The site on this DNA alkylation repair enzyme from Rhodobacterales poses a mixed chemical problem. It is rich in lysine and arginine, yet carboxylates lie among those positive charges, along with several tryptophans and other nonpolar side chains. A binder has to cover this patchwork while paying for the water it strips from each polar group.

Target sequence: MTLDEALADLRARIEPGRAEGAAAYHKVEREYLGVTNPAINEITTGWRRTLTVDERVTLADALWQTDIYEARLAAAKLLTQARIKGDAPVWALIVSWVPDFDSWAIADHVCMAGQKRLVADPTRVDTVEGWTTSDHMWTRRAALVITLPWTKQNHPKPEDLAIRDRVLGWAASYVDDREWFIQKAVAWWLRDLSKHDPDRTRAFLAAHGDRMKAFARKEAGKYLA

The starting design is an acidic, 63-residue minibinder with two helices joined by a loop.

Starting sequence: DEEDEIMDFLDPMMDELEALLDDADDDDDAITEGGMTADELESLYWDFKFLYYSLWAYFEARR

Backbone model:
């Protein structure tokens, strides 16, 4: 499948008037087609069924380079799969996109694909740690979003607990950051963790909660007694 | 204040959708307990997140 064929598939689903609303919502200058999220998902599901992993990597990078909003969402969806044999090129491509993040929707779609790659090979957390000191807010935020799978284990192995502790250290380094999306990501990670590891969540809030924004502290403690 | 309460109400719904999606992700065509495929559940998840962040943006613009 060529880039032009993939773009034609997306353009066939344009809804008049939607592109203007998306541009106003996201406030980042780029092309917006006006394709609904369900339509993008339907199209990309069809592509995944007919393309090999190597073809998906090639197409996803071509879609990303257009800087079209819906093409970048489609690129991320095209790479999102739990089991991928020989996934090193998929991980490399995801990592290459992180510096380009400029919206929660693009970042979270790519991070969902990245979550699958992190679970497949947890040593990739070493790469993610490098994002935590970036001057780019979306790159720092991605470190928390992409590691969300480590909030969800009920019976974590020692190596999973070590990763939890690493990410909690990153979250602690973020608590003074007044950006809403950073505070929300910290709160999100802690809220999910509190359902599976309330003691680590309580310890975090006792040590750092006073420096969090009020909404984030309340959210992080939501499930704690 | 009431705006924060609305967001607090939506947070657990997003958490439940994520959990359902995580459980369904092993088989693209598997039907969940709710009668949805993994792809249908993923579409619902993203529609909910767009609603969630749209509502937050609306509240922030009014403050």
């Amino acid at each position: 499948m060529t880039l032009d064929e993939a773009l034609a598939d997306l353009r066939a689903r344009i809804e008049p008037g939607r592109a203007e609303g998306a541009a106003a919502y996201h406030k980042v200058e780029r092309e917006y087609l006006g394709v609904t999220n369900p339509a993008i998902n339907e199209i990309t599901t069809g592509w995944r069924r007919t393309l090999t992993v190597d073809e998906r990597v090639t197409l996803a990078d071509a879609l990303w380079q257009t800087d079209i909003y819906e093409a970048r969402l489609a690129a991320a969806k095209l790479l999102t799969q739990a089991r991928i044999k020989g996934d090193a090129p998929v991980w490399a491509l995801i990592v290459s996109w992180v510096p380009d993040f400029d919206s929660w929707a693009i970042a979270d779609h790519v991070c969902m694909a990245g979550q699958k790659r992190l679970v497949a090979d947890p040593t990739r957390v070493d790469t993610v740690e490098g994002w935590t000191t970036s001057d780019h807010m979306w790159t720092r935020r991605a470190a928390l979003v992409i590691t969300l799978p480590w909030t969800k284990q009920n019976h974590p192995k020692p190596e999973d607990l070590a990763i939890r502790d690493r990410v909690l250290g990153w979250a602690a380094s973020y608590v003074d950051d007044r950006e809403w999306f950073i505070q929300k990501a910290v709160a999100w990670w802690l809220r999910d963790l509190s359902k599976h590891d309330p003691d680590r969540t309580r310890a975090f809030l006792a040590a750092h909660g006073d420096r969090m924004k009020a909404f984030a502290r309340k959210e992080a403690g939501k499930y704690l007694a | 204040d009431e705006e924060d309460e609305i967001m607090d109400f939506l947070d657990p719904m997003m958490d439940e959708l994520e959990a359902l999606l995580d459980d369904a992700d092993d088989d693209d065509d598997a039907i969940t307990e709710g009668g949805m495929t993994a792809d249908e559940l993923e579409s619902l998840y993203w529609d909910f997140k767009f609603l969630y962040y749209s509502l937050w943006a609306y509240f922030e613009a009014r403050r």

All structures and effects on binding described here are computed predictions, and none comes from an experiment. Each candidate is built on the incumbent, the best design so far, and compared with it.

## Candidate 1

The p.Asp11Asn variant is predicted to bind more strongly than the starting design. On binder helix 1, Asp11 forms salt bridges with target Lys184 and Arg191 but lies close to target Glu219. Asparagine hydrogen-bonds to both Lys184 and Glu219 and still rests against Arg191. Relief of charge repulsion plausibly outweighs the lost salt bridges. The substitution is carried forward.

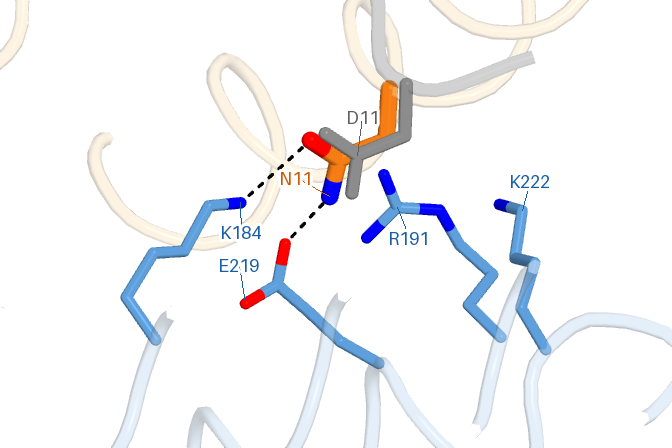
Binder p.Asp11Asn, with the old side chain gray, the new one orange, and target Lys184, Arg191, Glu219 and Lys222 blue. Dashes in these pictures mark polar contacts in a single prediction; the text follows the consensus of the predictions, so the two can differ.

## Candidate 2

Following p.Trp46Glu, the binder is predicted to hold the target far less tightly. Trp46, on binder helix 2, lies against target Trp104, Asp108, His109 and Met112. With glutamate there, no reliable pose emerges. A likely cause is the exchange of a broad ring for a negative charge beside Asp108. The incumbent stays.

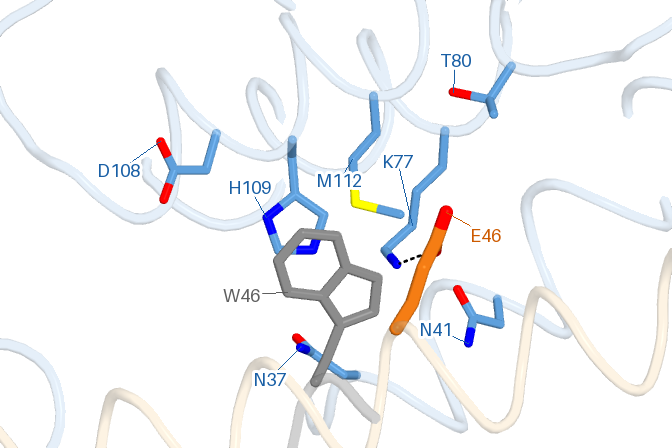
Binder p.Trp46Glu with target Lys77, Asp108, His109 and Met112.

## Candidate 3

The predicted affinity conferred by p.Asp25Glu + p.Ser43Ala + p.Lys49Glu trails the incumbent's by a wide margin. On binder helix 2, Glu49 still touches target Trp104 but turns a salt bridge with target Asp108 into a like-charge pairing, while Ala43 loses the hydrogen bond to target Asn41. Binder loop position 25 makes little contact either way. The charge reversal is the natural suspect, though it is not isolated. Nothing is kept.

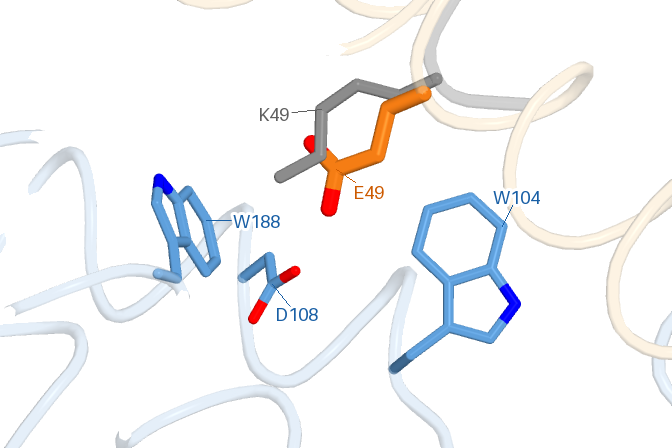
Binder p.Lys49Glu with target Trp104, Asp108 and Trp188.

## Candidate 4

The p.Asp15Ala + p.Asp39Glu + p.Trp46Gln + p.Lys49Gln variant is expected to bind much less strongly. It cannot be placed with confidence and is dropped. The substitutions remove the binder's ring at 46 and the charges that pair with target Arg191 and Asp108, and they lengthen a side chain bonded to target Thr45. Losing the ring echoes candidate 2, but the blame cannot be apportioned.

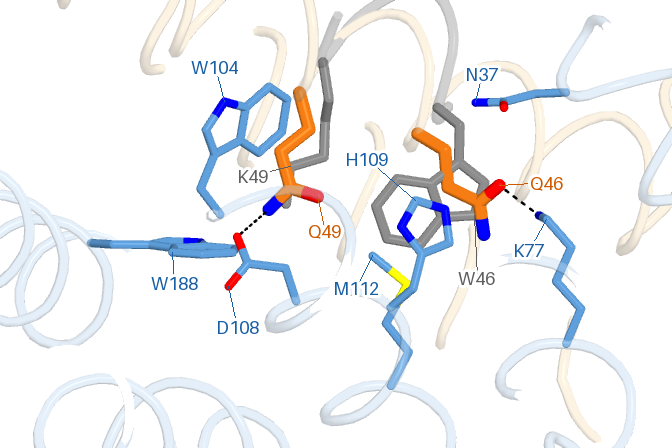
Binder p.Trp46Gln + p.Lys49Gln with target Trp104, Asp108, His109 and Met112.

## Candidate 5

Following p.Glu18Asp + p.Ser43Lys + p.Asp47Glu + p.Tyr53Glu, binding is expected to be far weaker. Tyr53, on binder helix 2, nestles against target Trp104, Trp180 and Phe181. Glutamate keeps only Trp104 and pairs with target Lys184. Binder Lys43 adds a salt bridge to target Glu42, while binder positions 18 and 47 change little. The new ion pairs seem a poor trade for aromatic packing, and the set is discarded.

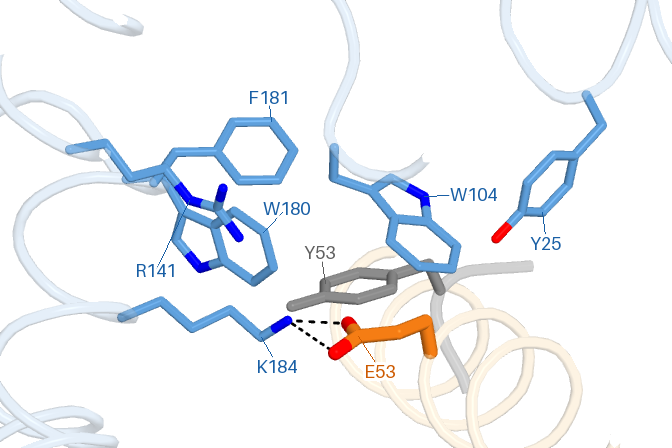
Binder p.Tyr53Glu with target Trp104, Trp180, Phe181 and Lys184.

## Candidate 6

The modelled affinity of p.Asp26Glu + p.Glu42Asp + p.Tyr45Thr falls far below the incumbent's. Beforehand, binder loop residue Asp26 has no stable partner, while on helix 2 Glu42 pairs with target Lys77 and Tyr45 touches target Met112. The variant has no dependable pose, so its contacts cannot explain the loss. The incumbent stands.

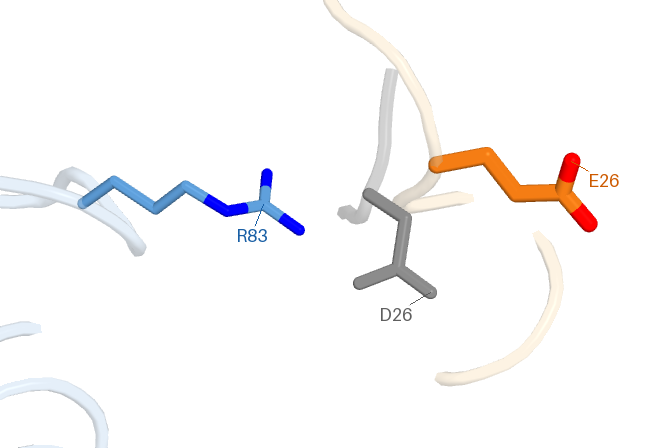
Binder p.Asp26Glu, overlaid on the earlier design's pose, with target Arg83.

## Candidate 7

The p.Asp15Leu variant is predicted to bind far less strongly. Asp15, on binder helix 1, forms a salt bridge with target Arg191 and a hydrogen bond with target Tyr223, despite sitting near target Asp192. Leucine touches all three and target Lys195 but can make neither bond. Burying these polar groups without a partner appears to cost more than removing the repulsion saves. Asp15 stays.

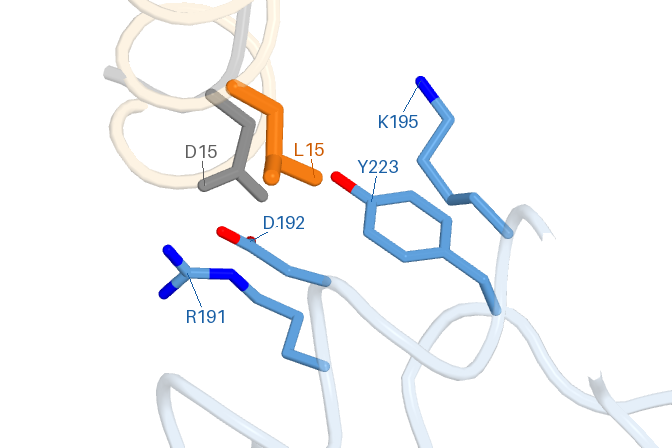
Binder p.Asp15Leu with target Arg191, Asp192, Lys195 and Tyr223.

## Candidate 8

Following p.Glu16Tyr + p.Glu18Lys + p.Tyr53Ala, the binder is predicted to attach much less tightly, and its placement is uncertain. Binder Glu16 has no lasting contact to lose, but Glu18 pairs with target Lys152, and Tyr53 meets three target aromatic rings. Either the charge reversal or the missing ring could be responsible. None of the three is retained.

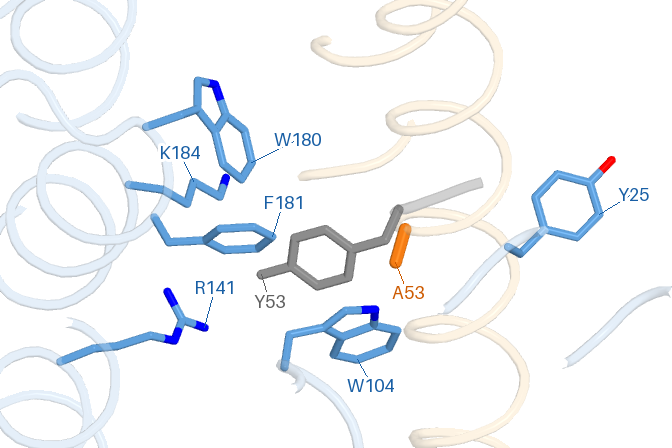
Binder p.Tyr53Ala with target Tyr25, Trp104, Trp180 and Phe181.

## Candidate 9

The computed affinity conferred by p.Pro12Thr + p.Ala19Asp + p.Ser43Asn exceeds the incumbent's. On binder helix 1, Pro12 merely leans on target Lys222, whereas threonine hydrogen-bonds to it and to target Arg191. Binder Asp19 reaches target Lys152 and Lys195 from a previously idle position. Binder Asn43 keeps serine's contacts with target Pro38 and Asn41. Added polar pairing and removal of a helical proline may both help. All three are carried forward.

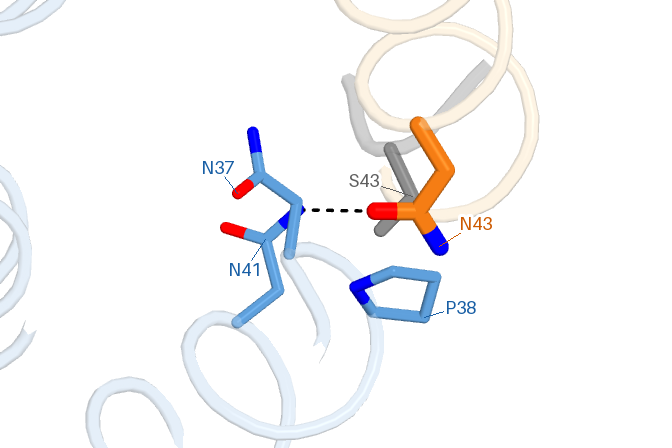
Binder p.Ser43Asn with target Asn37, Pro38 and Asn41.

## Candidate 10

The p.Trp56His variant is expected to bind about as strongly as the incumbent. Late in binder helix 2, tryptophan contacts target Trp180 and Phe181, while histidine reaches only Trp180. A smaller ring apparently suffices here, but the substitution is not adopted.

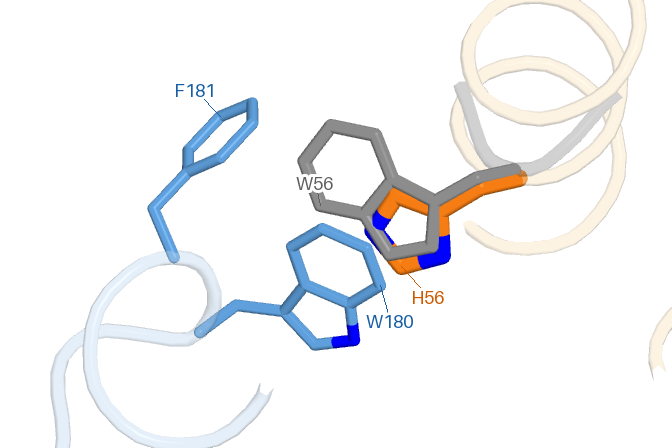
Binder p.Trp56His with target Trp180 and Phe181.

## Candidate 11

Following p.Glu42Asp, the binder is expected to hold on about as tightly as before. The shorter acid preserves the salt bridge to target Lys77 and adds a hydrogen bond to target Asn41. This suggests that the loss in candidate 6 involves its other substitutions, alone or in combination. The incumbent is unchanged.

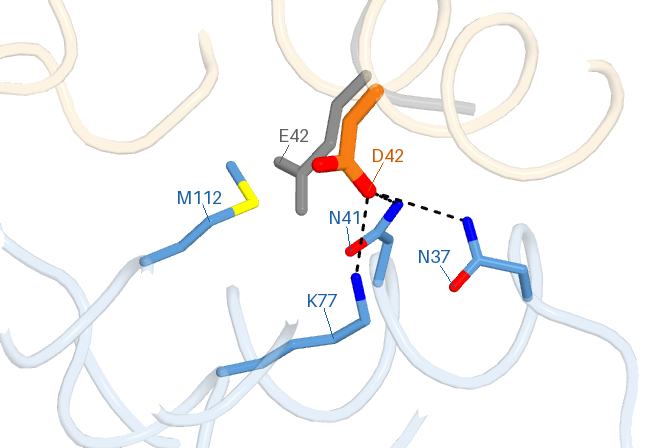
Binder p.Glu42Asp with target Asn37, Asn41, Lys77 and Met112.

## Candidate 12

The predicted affinity of p.Leu21Met + p.Lys49Gln + p.Phe50Tyr + p.Trp56His roughly equals the incumbent's. Met21, on binder helix 1, gains contact with target Met112. On helix 2, Gln49 keeps target Trp104 but loses the Asp108 salt bridge, Tyr50 holds target Tyr25 and Trp104 while releasing His26 and Ala105, and His56 again touches only target Trp180. That salt bridge looks dispensable, unless gains elsewhere mask its loss. The set is not kept.

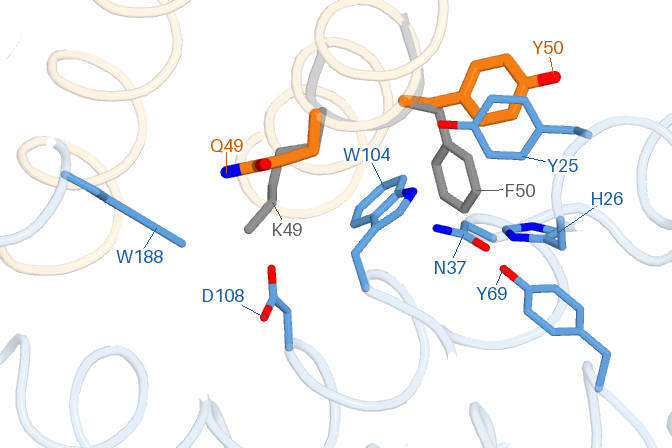
Binder p.Lys49Gln + p.Phe50Tyr with target Tyr25, His26, Trp104 and Asp108.

## Candidate 13

The p.Asp4Glu + p.Asp39Asn + p.Trp46Phe + p.Trp56His variant is predicted to bind more strongly. Early in binder helix 2, Asn39 hydrogen-bonds to target Thr45, which the incumbent's aspartate only grazes. Binder Phe46 retains all of tryptophan's partners, suggesting that a smaller aromatic ring fits this patch. Glu4, on binder helix 1, preserves a salt bridge to target Lys218, and His56 stays against target Trp180. The histidine makes little difference alone, and the source of the gain is unresolved. All four enter the incumbent.

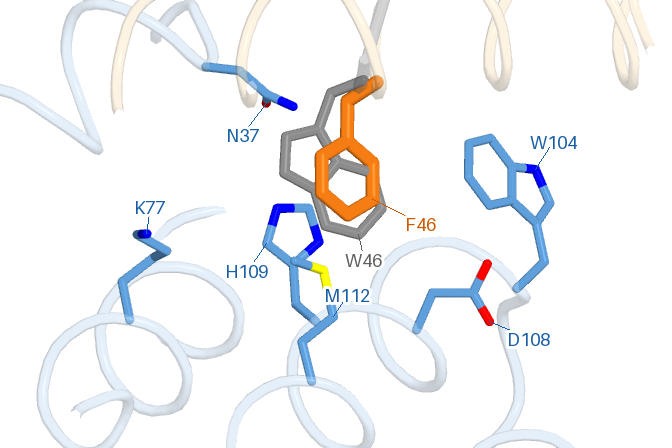
Binder p.Trp46Phe with target Trp104, Asp108, His109 and Met112.

## Candidate 14

Following p.Glu42Asp + p.Lys49Gln + p.Phe50Tyr, modelled binding is about as tight as the incumbent's. Binder Asp42 still pairs with target Lys77, and Tyr50 keeps phenylalanine's contacts with target Tyr25 and Trp104. Binder Gln49 again gives up target Asp108, while the loop gains salt bridges to target Arg83. The changes may be individually mild or may cancel. None is adopted.

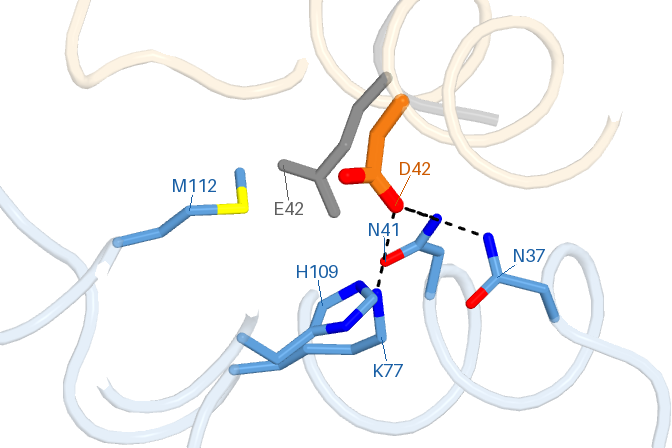
Binder p.Glu42Asp with target Asn37, Asn41, Lys77, His109 and Met112.

## Candidate 15

The affinity computed for p.Asn11Ser + p.Asn39Phe + p.Lys49Arg trails the incumbent's. Binder Ser11 only brushes target Lys184 and Arg191, to which asparagine hydrogen-bonds. Binder Phe39 trades the bond to target Thr45 for contact with target Asn41. The binder's Arg49 keeps target Trp104 and Asp108 and adds Trp188, but approaches target Arg141. Lost hydrogen bonds and new repulsion are both plausible causes. The incumbent remains.

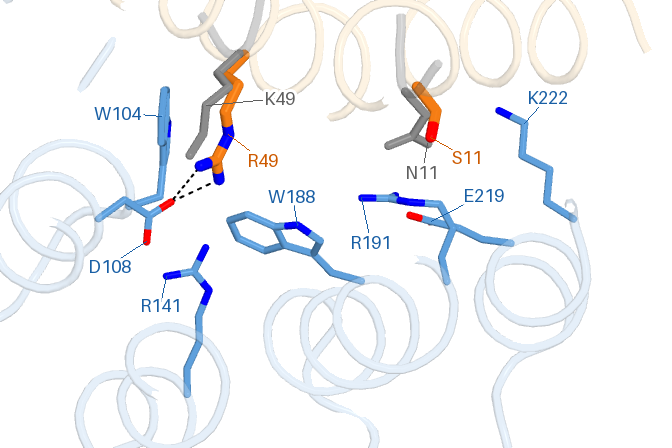
Binder p.Asn11Ser + p.Lys49Arg with target Trp104, Asp108, Arg141, Arg191 and Glu219.

## Candidate 16

The p.Phe50Tyr variant is expected to bind with much the same strength. The ring stays against target Tyr25 and Trp104, adding contact with target His26 and a hydrogen bond to target Tyr69. That bond may only repay the cost of taking the hydroxyl out of water. The binder keeps Phe50.

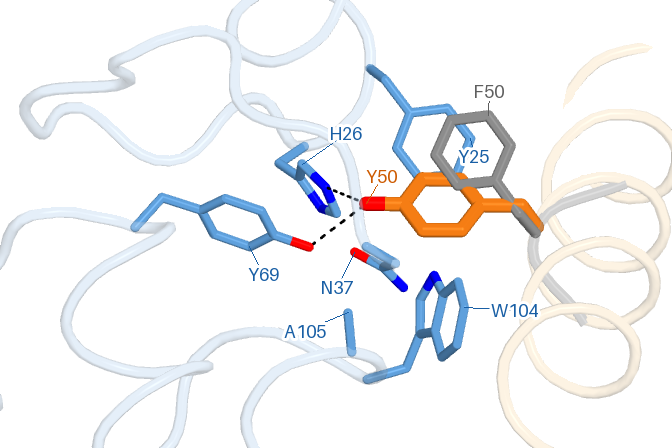
Binder p.Phe50Tyr with target Tyr25, His26, Tyr69 and Trp104.

## Candidate 17

Following p.Asp28Ser + p.Glu42Lys + p.Tyr45Val, the binder is predicted to hold the target less tightly. In the binder loop, Ser28 loses the salt bridge to target Arg48. Binder Lys42 still touches target Met112 but forfeits the bonds to target Asn41 and Lys77, and Val45 loses tyrosine's faint contacts. Removing two acids from basic partners is a reasonable explanation, although neither is tested alone. The set is rejected.

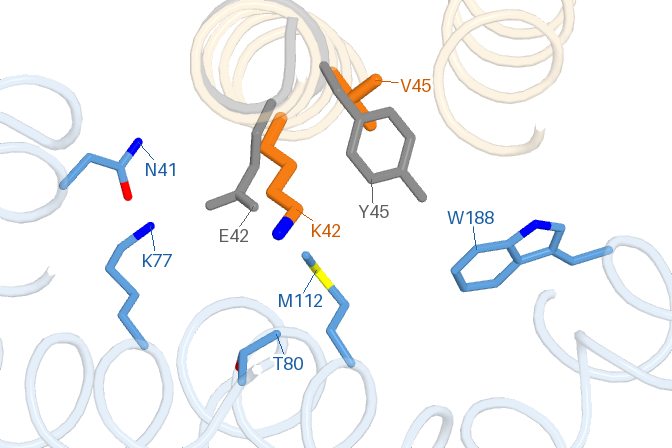
Binder p.Glu42Lys + p.Tyr45Val with target Asn41, Lys77, Met112 and Trp188.

## The resulting design

The best design is candidate 13, which is predicted to bind far better than the start, with a confidently modelled interface. It carries p.Asp4Glu + p.Asp11Asn + p.Pro12Thr + p.Ala19Asp + p.Asp39Asn + p.Ser43Asn + p.Trp46Phe + p.Trp56His.

Final sequence: DEEEEIMDFLNTMMDELEDLLDDADDDDDAITEGGMTANELENLYFDFKFLYYSLHAYFEARR

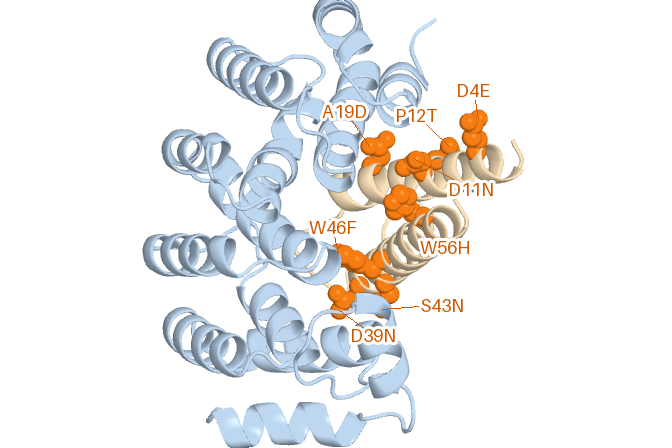
The whole final complex, with the target pale blue, the binder pale orange, and side chains that differ from the start as orange spheres.

## What this target wants

On binder helix 2, the predictions favor an aromatic face around target Trp104: phenylalanine or tryptophan at 46, phenylalanine or tyrosine at 50, and tyrosine at 53, although the evidence for 53 comes only from combined substitutions. Histidine is enough at 56. Position 42 takes either acid opposite target Lys77, and 49 takes lysine or, apparently, glutamine.

On binder helix 1, they favor polar groups matched to their immediate neighbors. Asp15 pairs with target Arg191, while neutral Asn11 suits the mixed charges near target Glu219. Binder acids at 18, 19 and 22 gather around target Lys152, and loop acids at 28 and 29 meet target Arg48 and Arg49. Binder Thr12, Asp19 and Asn39 belong to improved designs, without individual proof of benefit.

The predictions argue most clearly against an acid at binder position 46 and leucine at 15. Combined substitutions also caution against losing the ring at 53, shrinking 11 or 45, and reversing the charge at 18, 42 or 49.